# Mutating a nanobody against an Acinetobacter DUF7710 protein

The target is a DUF7710 domain-containing protein from Acinetobacter.

Target sequence, possibly one domain of the protein: MNKNVYIFQGERAIFSSAVFSNIVQATEWIEKNNLSGILTEYILDYPVYDWAVDQGYFKPKSEIDCSSQFIGRFSSAYQKHWHYIDGKIEQE

Starting nanobody, numbered sequentially like the target: DVQLVESGGGLVNPGGSLRLSCAASGRTSGIYAMGWFRQAPGKEREFVVAIDWFGRTDDAVSLEGRFTISRDNAKNTVYLQINSLRPEDTAVYYCASLSFGVGDGYYDPEYYDYWGQGTLVTVSS

All structures and binding effects described here are computed, not measured.

## Trial 1: Gly30→Ile

Nanobody Gly30, in CDR1, only grazes target Ala77 and Tyr78. What does Gly30→Ile do to the starting design?

Prediction: The mutation is predicted to stabilize the complex, and this design becomes the current lead. Ile30 rests against target Tyr78, probably supplying nonpolar contact that glycine cannot. Nanobody Ser29 and Tyr111 also gain hydrogen bonds to target His81 and Asp65, respectively.

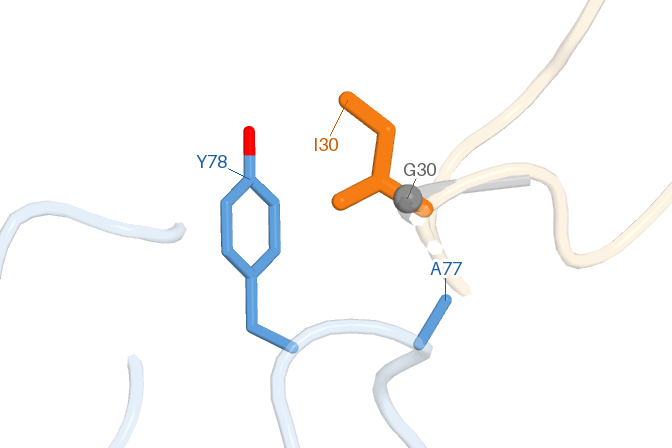
Gly30→Ile beside target Ala77 and Tyr78, with the old residue gray, the new one orange and target residues blue. These views use one predicted model apiece and draw its polar contacts as dashes; some don't hold up in repeat predictions, and the text doesn't count them.

## Trial 2: Phe100→Gln

In CDR3, Phe100 sits among target Phe58, Phe70 and Phe74. How does a polar amide fare there?

Prediction: Phe100→Gln is expected to stabilize the complex and is carried forward. Gln100 still touches target Phe58 and Phe74 and adds hydrogen bonds to Ser76 and the Tyr57 backbone, so this aromatic patch seems to reward polar partners at its edge. Nanobody Arg71 gains a salt bridge with target Glu11, although Val102 loses some contact.

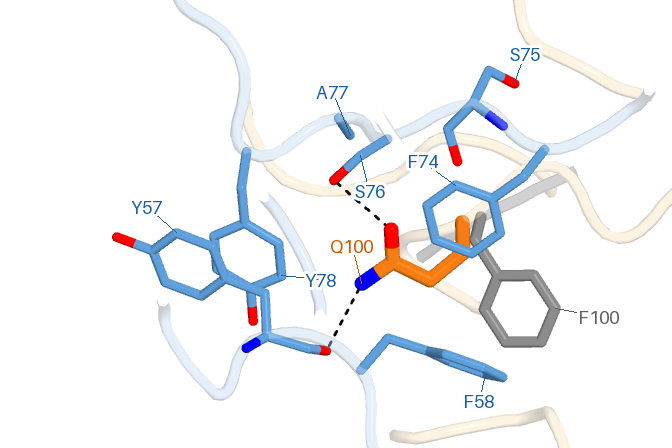
Phe100→Gln with target Tyr57, Phe58, Phe74 and Ser76.

## Trial 3: Gly101→Glu

Gly101 in CDR3 forms a backbone-to-backbone hydrogen bond with target Ser75. What follows from giving it an acidic side chain?

Prediction: Strong destabilization is predicted, so the current lead stays. Glu101 keeps the bond and touches target Ser75, but nanobody Tyr32 loses that serine and Phe54 loses target Gln9 and Arg12. A side chain here may disturb how the neighboring loops settle.

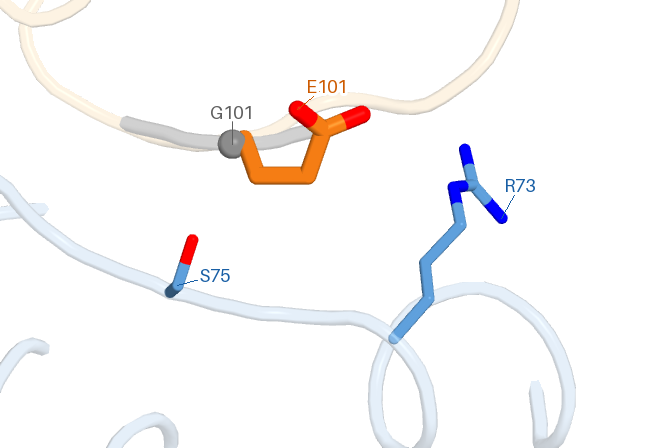
Gly101→Glu near target Arg73 and Ser75.

## Trial 4: Gly105→Tyr

Gly105, also in CDR3, has no lasting contact with the target. What happens with a tyrosine in its place?

Prediction: The complex is predicted to be more stable, making this the current lead. Tyr105 lies against target Ile64 and Phe70, and its ring probably helps by covering their nonpolar surface.

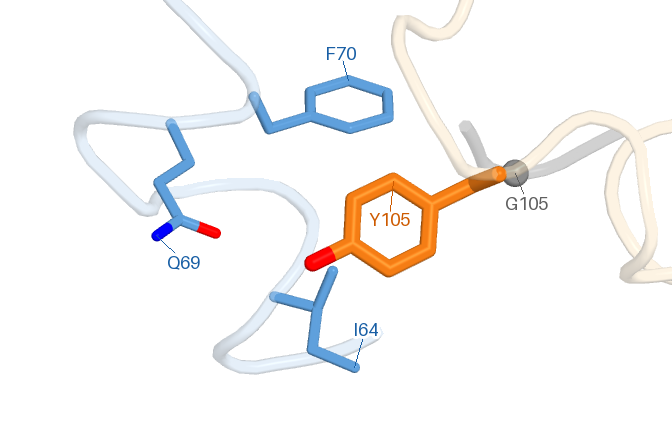
Gly105→Tyr with target Ile64, Gln69 and Phe70.

## Trial 5: Ser29→Ala

Ser29 in CDR1 hydrogen-bonds through its backbone to target His81. What is the effect of removing its hydroxyl?

Prediction: Computed stability is essentially unchanged, and the current lead keeps serine. Ala29 makes the same backbone bond, which suggests that the hydroxyl contributes little.

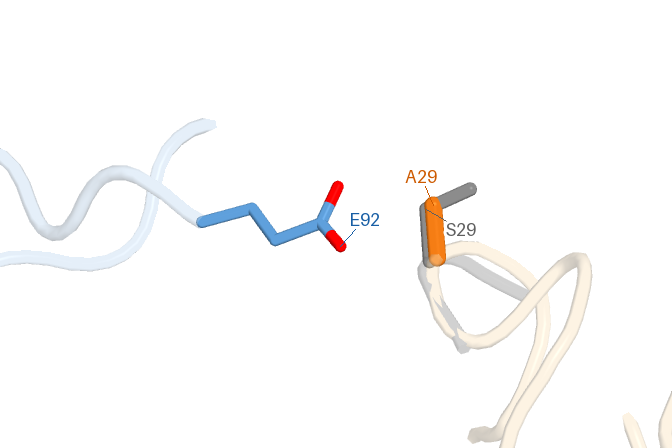
Ser29→Ala near target Glu92.

## Trial 6: Arg56→Leu

Arg56 in CDR2 leans against target Arg12. How does the complex respond to a shorter, uncharged leucine?

Prediction: Arg56→Leu is predicted to destabilize it greatly and is set aside. Leu56 finds no steady partner, nanobody Phe54 loses its backbone bond to target Arg12, and nanobody Trp53 leaves target His81. In this setting, arginine may help hold CDR2 in place despite facing a like charge.

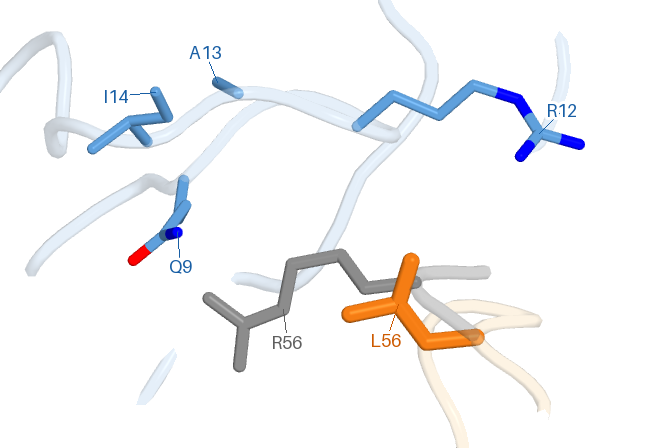
Arg56→Leu with target Gln9, Arg12, Ala13 and Ile14.

## Trial 7: Phe54→Ala

Phe54 in CDR2 contacts target Gln9 and Ile38, and its backbone bonds to that of Arg12. What if the ring is removed?

Prediction: The modelled complex is destabilized, and the current lead stands. Ala54 has no persistent contact, and nanobody Trp53 loses target Ala77 and His81. The ring probably seats the loop so that its backbone and neighbor can engage.

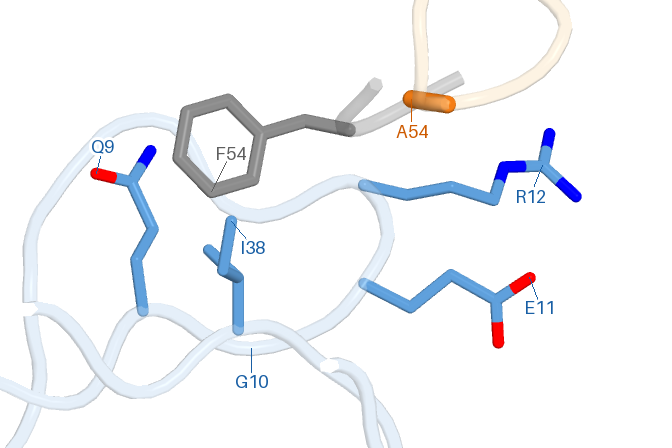
Phe54→Ala with target Gln9, Arg12 and Ile38.

## Trial 8: Asp104→Asn

Asp104 in CDR3 forms a salt bridge with target Arg73. What does a neutral amide of similar size do?

Prediction: The mutation is predicted to leave stability about the same and is not adopted. Asn104 hydrogen-bonds to the same target arginine, so a polar partner appears sufficient without the charge.

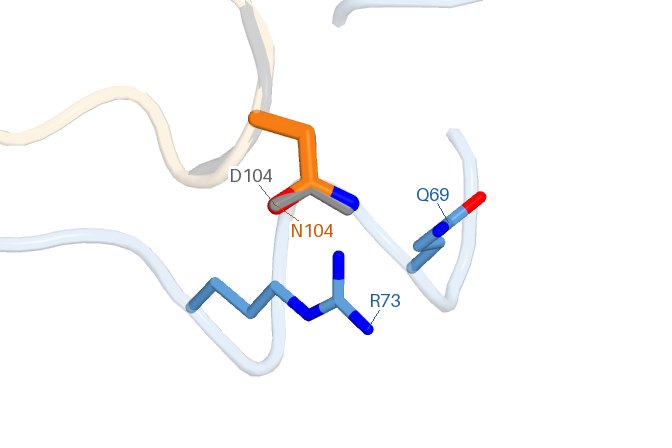
Asp104→Asn with target Gln69 and Arg73.

## Trial 9: Tyr105→Pro

Tyr105 in CDR3 covers target Ile64 and Phe70. How does proline compare?

Prediction: Tyr105→Pro is expected to destabilize the complex, so tyrosine stays. Pro105 makes no steady contact, and nanobody Gln100 loses target Phe58. Like glycine, proline probably lacks the reach for this patch, and it may also constrain the loop.

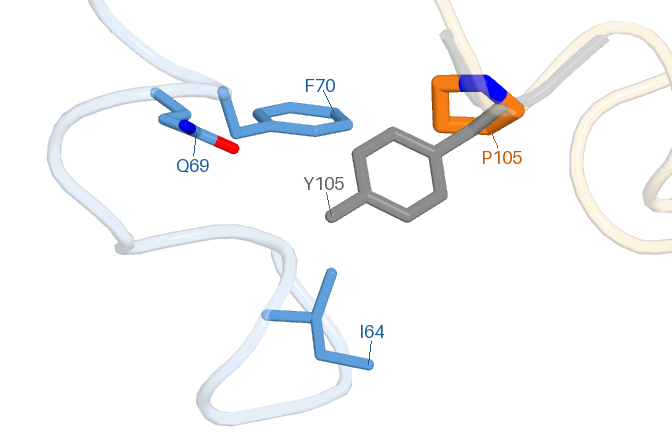
Tyr105→Pro with target Ile64, Gln69 and Phe70.

## Trial 10: Ser99→Ala

Ser99 in CDR3 pairs its backbone with that of target Ala77 and touches Tyr78. What changes with alanine?

Prediction: No appreciable change in stability is predicted, and the current lead is retained. Ala99 preserves both interactions, so neither seems to need the hydroxyl.

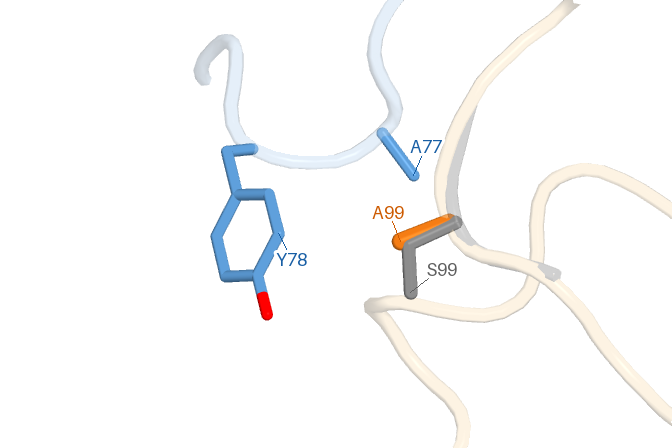
Ser99→Ala with target Ala77 and Tyr78.

## Trial 11: Phe54→Tyr and Arg56→Leu

In CDR2, Phe54 meets target Gln9, Ile38 and the Arg12 backbone, while Arg56 rests on target Arg12. What happens when both mutate together?

Prediction: The pair is predicted to stabilize the complex and enters the current lead. Tyr54 keeps phenylalanine's contacts, and Leu56 now lies against target Arg12 and Ile14. This design differs from that of trial 6 only by Tyr54, so tyrosine appears to let leucine settle there. The contacts do not reveal how its hydroxyl helps, and Phe54→Tyr is untested beside Arg56.

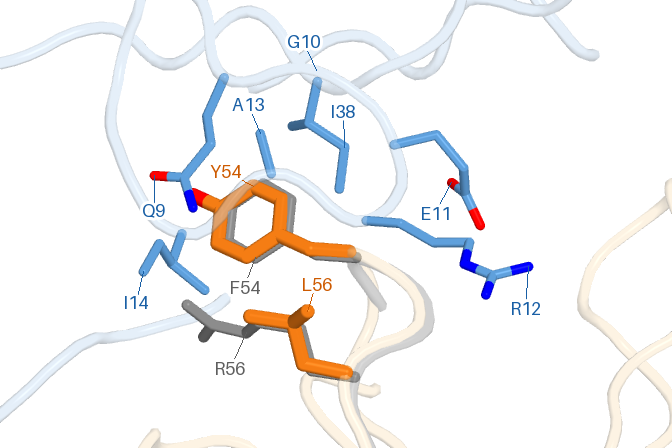
Phe54→Tyr and Arg56→Leu with target Gln9, Arg12, Ile14 and Ile38.

## Trial 12: Gly55→Arg

Gly55 in CDR2 lightly brushes target Glu11 and Arg12. What does a long, positively charged side chain do here?

Prediction: The complex is computed to be less stable, and glycine is kept. Arg55 finds no lasting partner, even with target Glu11 nearby. The nanobody shifts, and its Trp53 loses target Ile38 and Ala77. The loop may depend on glycine's small size or backbone freedom.

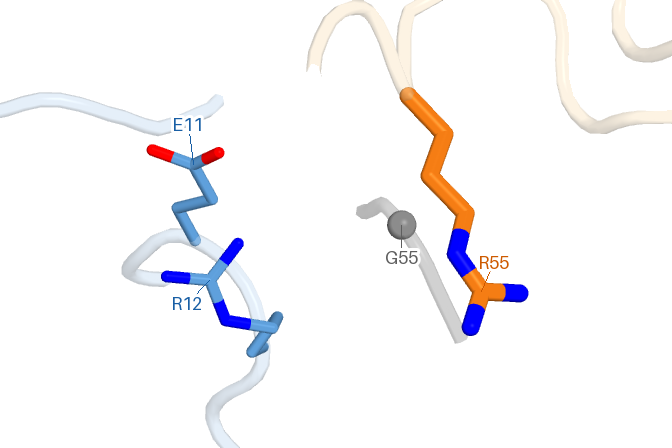
Gly55→Arg near target Glu11 and Arg12.

## Trial 13: Tyr54→Phe and Gln100→Phe

Tyr54 in CDR2 contacts target Gln9, Arg12 and Ile38. Gln100 in CDR3 touches target Phe58 and Phe74 and bonds to Tyr57 and Ser76. What if both return to phenylalanine?

Prediction: A large destabilization is predicted, leaving the current lead in place. Phe54 retains only target Ile38, and nanobody Leu56 loses target Arg12 and Ile14. Phe100 regains target Phe70 but cannot make glutamine's hydrogen bonds. These losses echo trials 6 and 2, though the effect cannot be divided between the mutations.

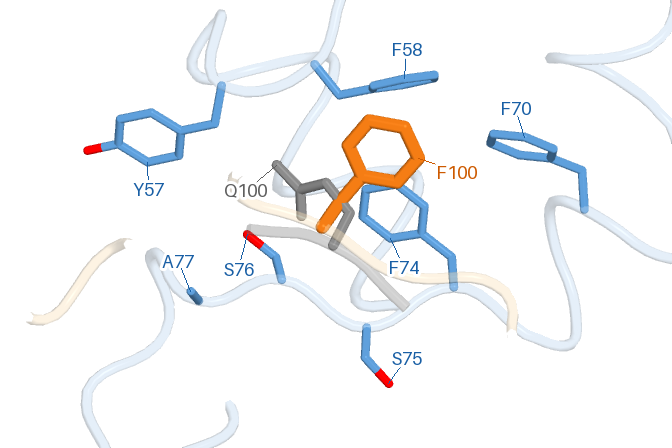
Gln100→Phe with target Tyr57, Phe58, Phe70, Phe74 and Ser76.

## Trial 14: Tyr111→Asp

Tyr111 in CDR3 lies against target Phe58, Asp65 and Phe70 and hydrogen-bonds to Asp65. How does aspartate fare?

Prediction: Tyr111→Asp is predicted to destabilize the complex sharply and is dropped. Asp111 holds no steady contact, and nanobody Tyr105 comes away from target Ile64 and Phe70. A short acid probably cannot cover the aromatic surface and may be repelled by target Asp65.

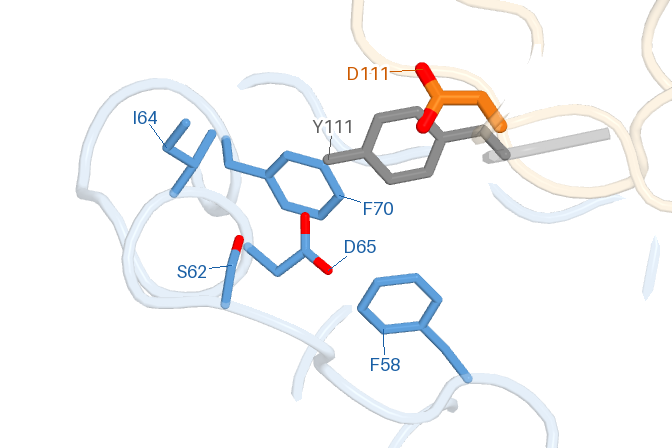
Tyr111→Asp with target Phe58, Ile64, Asp65 and Phe70.

## Trial 15: Trp53→Leu

Trp53 in CDR2 spans target Ile38, Ala77, His81 and His83. What is the effect of a smaller hydrophobic residue?

Prediction: The mutation is expected to destabilize the complex, so tryptophan remains. Leu53 reaches only target Ile38, and nanobody Tyr54 and Leu56 both lose target Arg12. The breadth of the indole ring seems to matter beyond hydrophobicity alone.

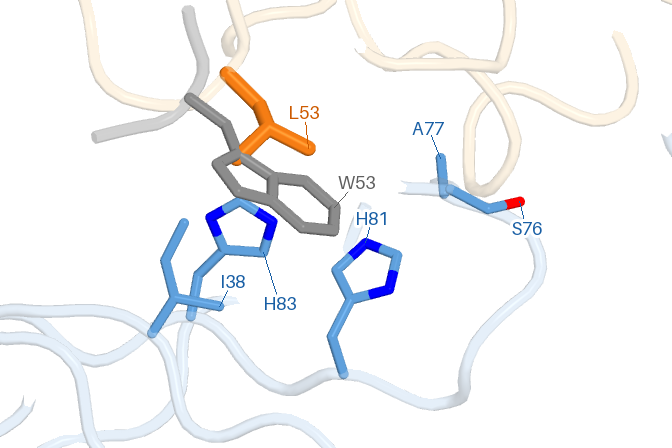
Trp53→Leu with target Ile38, Ala77, His81 and His83.

## Trial 16: Gly101→Asn

Gly101 in CDR3 still pairs with the backbone of target Ser75. What happens with a neutral side chain shorter than glutamate's?

Prediction: The complex is again predicted to be much less stable, and the current lead stays. Asn101 keeps the bond and touches target Ser75, while nanobody Tyr32 loses that serine and Tyr54 loses target Gln9 and Arg12. The resemblance to trial 3 points to bulk or backbone geometry more than charge.

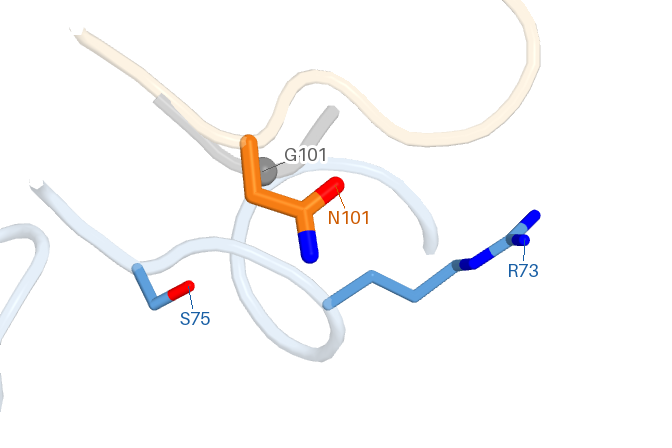
Gly101→Asn near target Arg73 and Ser75.

## Trial 17: Tyr54→Gln

Tyr54 in CDR2 rests on target Gln9 and Ile38 and bonds to the Arg12 backbone. How does a polar residue without a ring compare?

Prediction: Tyr54→Gln is predicted to destabilize the complex severely and is not kept. Gln54 has no stable contact, nanobody Trp53 loses target Ala77 and His81, and nanobody Leu56 loses target Arg12. Together with the alanine result, this suggests that the position needs an aromatic ring.

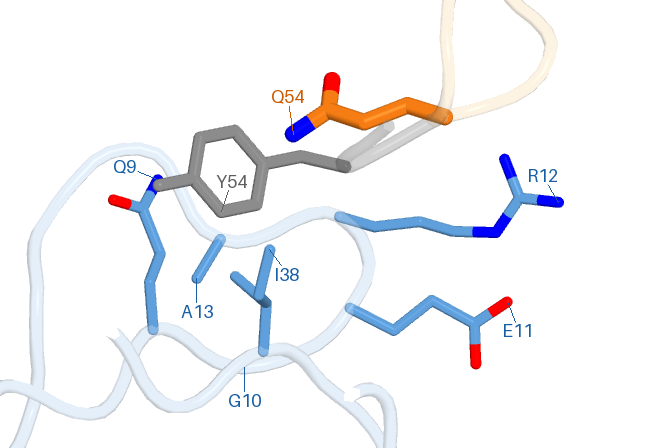
Tyr54→Gln with target Gln9, Arg12 and Ile38.

## The final design

The best design comes from trial 11 and carries Gly30→Ile, Phe54→Tyr, Arg56→Leu, Phe100→Gln and Gly105→Tyr. Its complex is predicted to be far more stable than the starting one, with a confidently modelled interface.

Final sequence: DVQLVESGGGLVNPGGSLRLSCAASGRTSIIYAMGWFRQAPGKEREFVVAIDWYGLTDDAVSLEGRFTISRDNAKNTVYLQINSLRPEDTAVYYCASLSQGVGDYYYDPEYYDYWGQGTLVTVSS

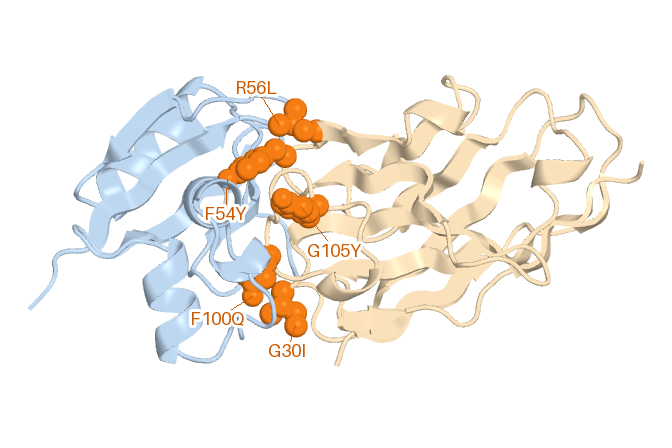
The final complex, with the target pale blue, the nanobody pale orange and side chains that differ from the start as orange spheres.

## What this target wants from a binder

The predictions favor large aromatic residues in both CDR2 and CDR3. Nanobody Trp53 spans target Ile38, Ala77, His81 and His83, with Tyr54 against target Gln9 and Ile38. Nanobody Tyr105 and Tyr111 cover the target surface formed by Phe58, Ile64, Asp65 and Phe70.

Around these, the predictions favor glutamine at nanobody position 100 for hydrogen bonds to target Tyr57 and Ser76, and isoleucine at 30 against target Tyr78. Leucine at 56 is favored only alongside Tyr54. Nanobody positions 29 and 99 tolerate alanine, and 104 accepts either aspartate or asparagine opposite target Arg73.

The predictions argue against removing the aromatic rings, pairing Leu56 with Phe54, or replacing nanobody Gly55 or especially Gly101 with the larger residues tried.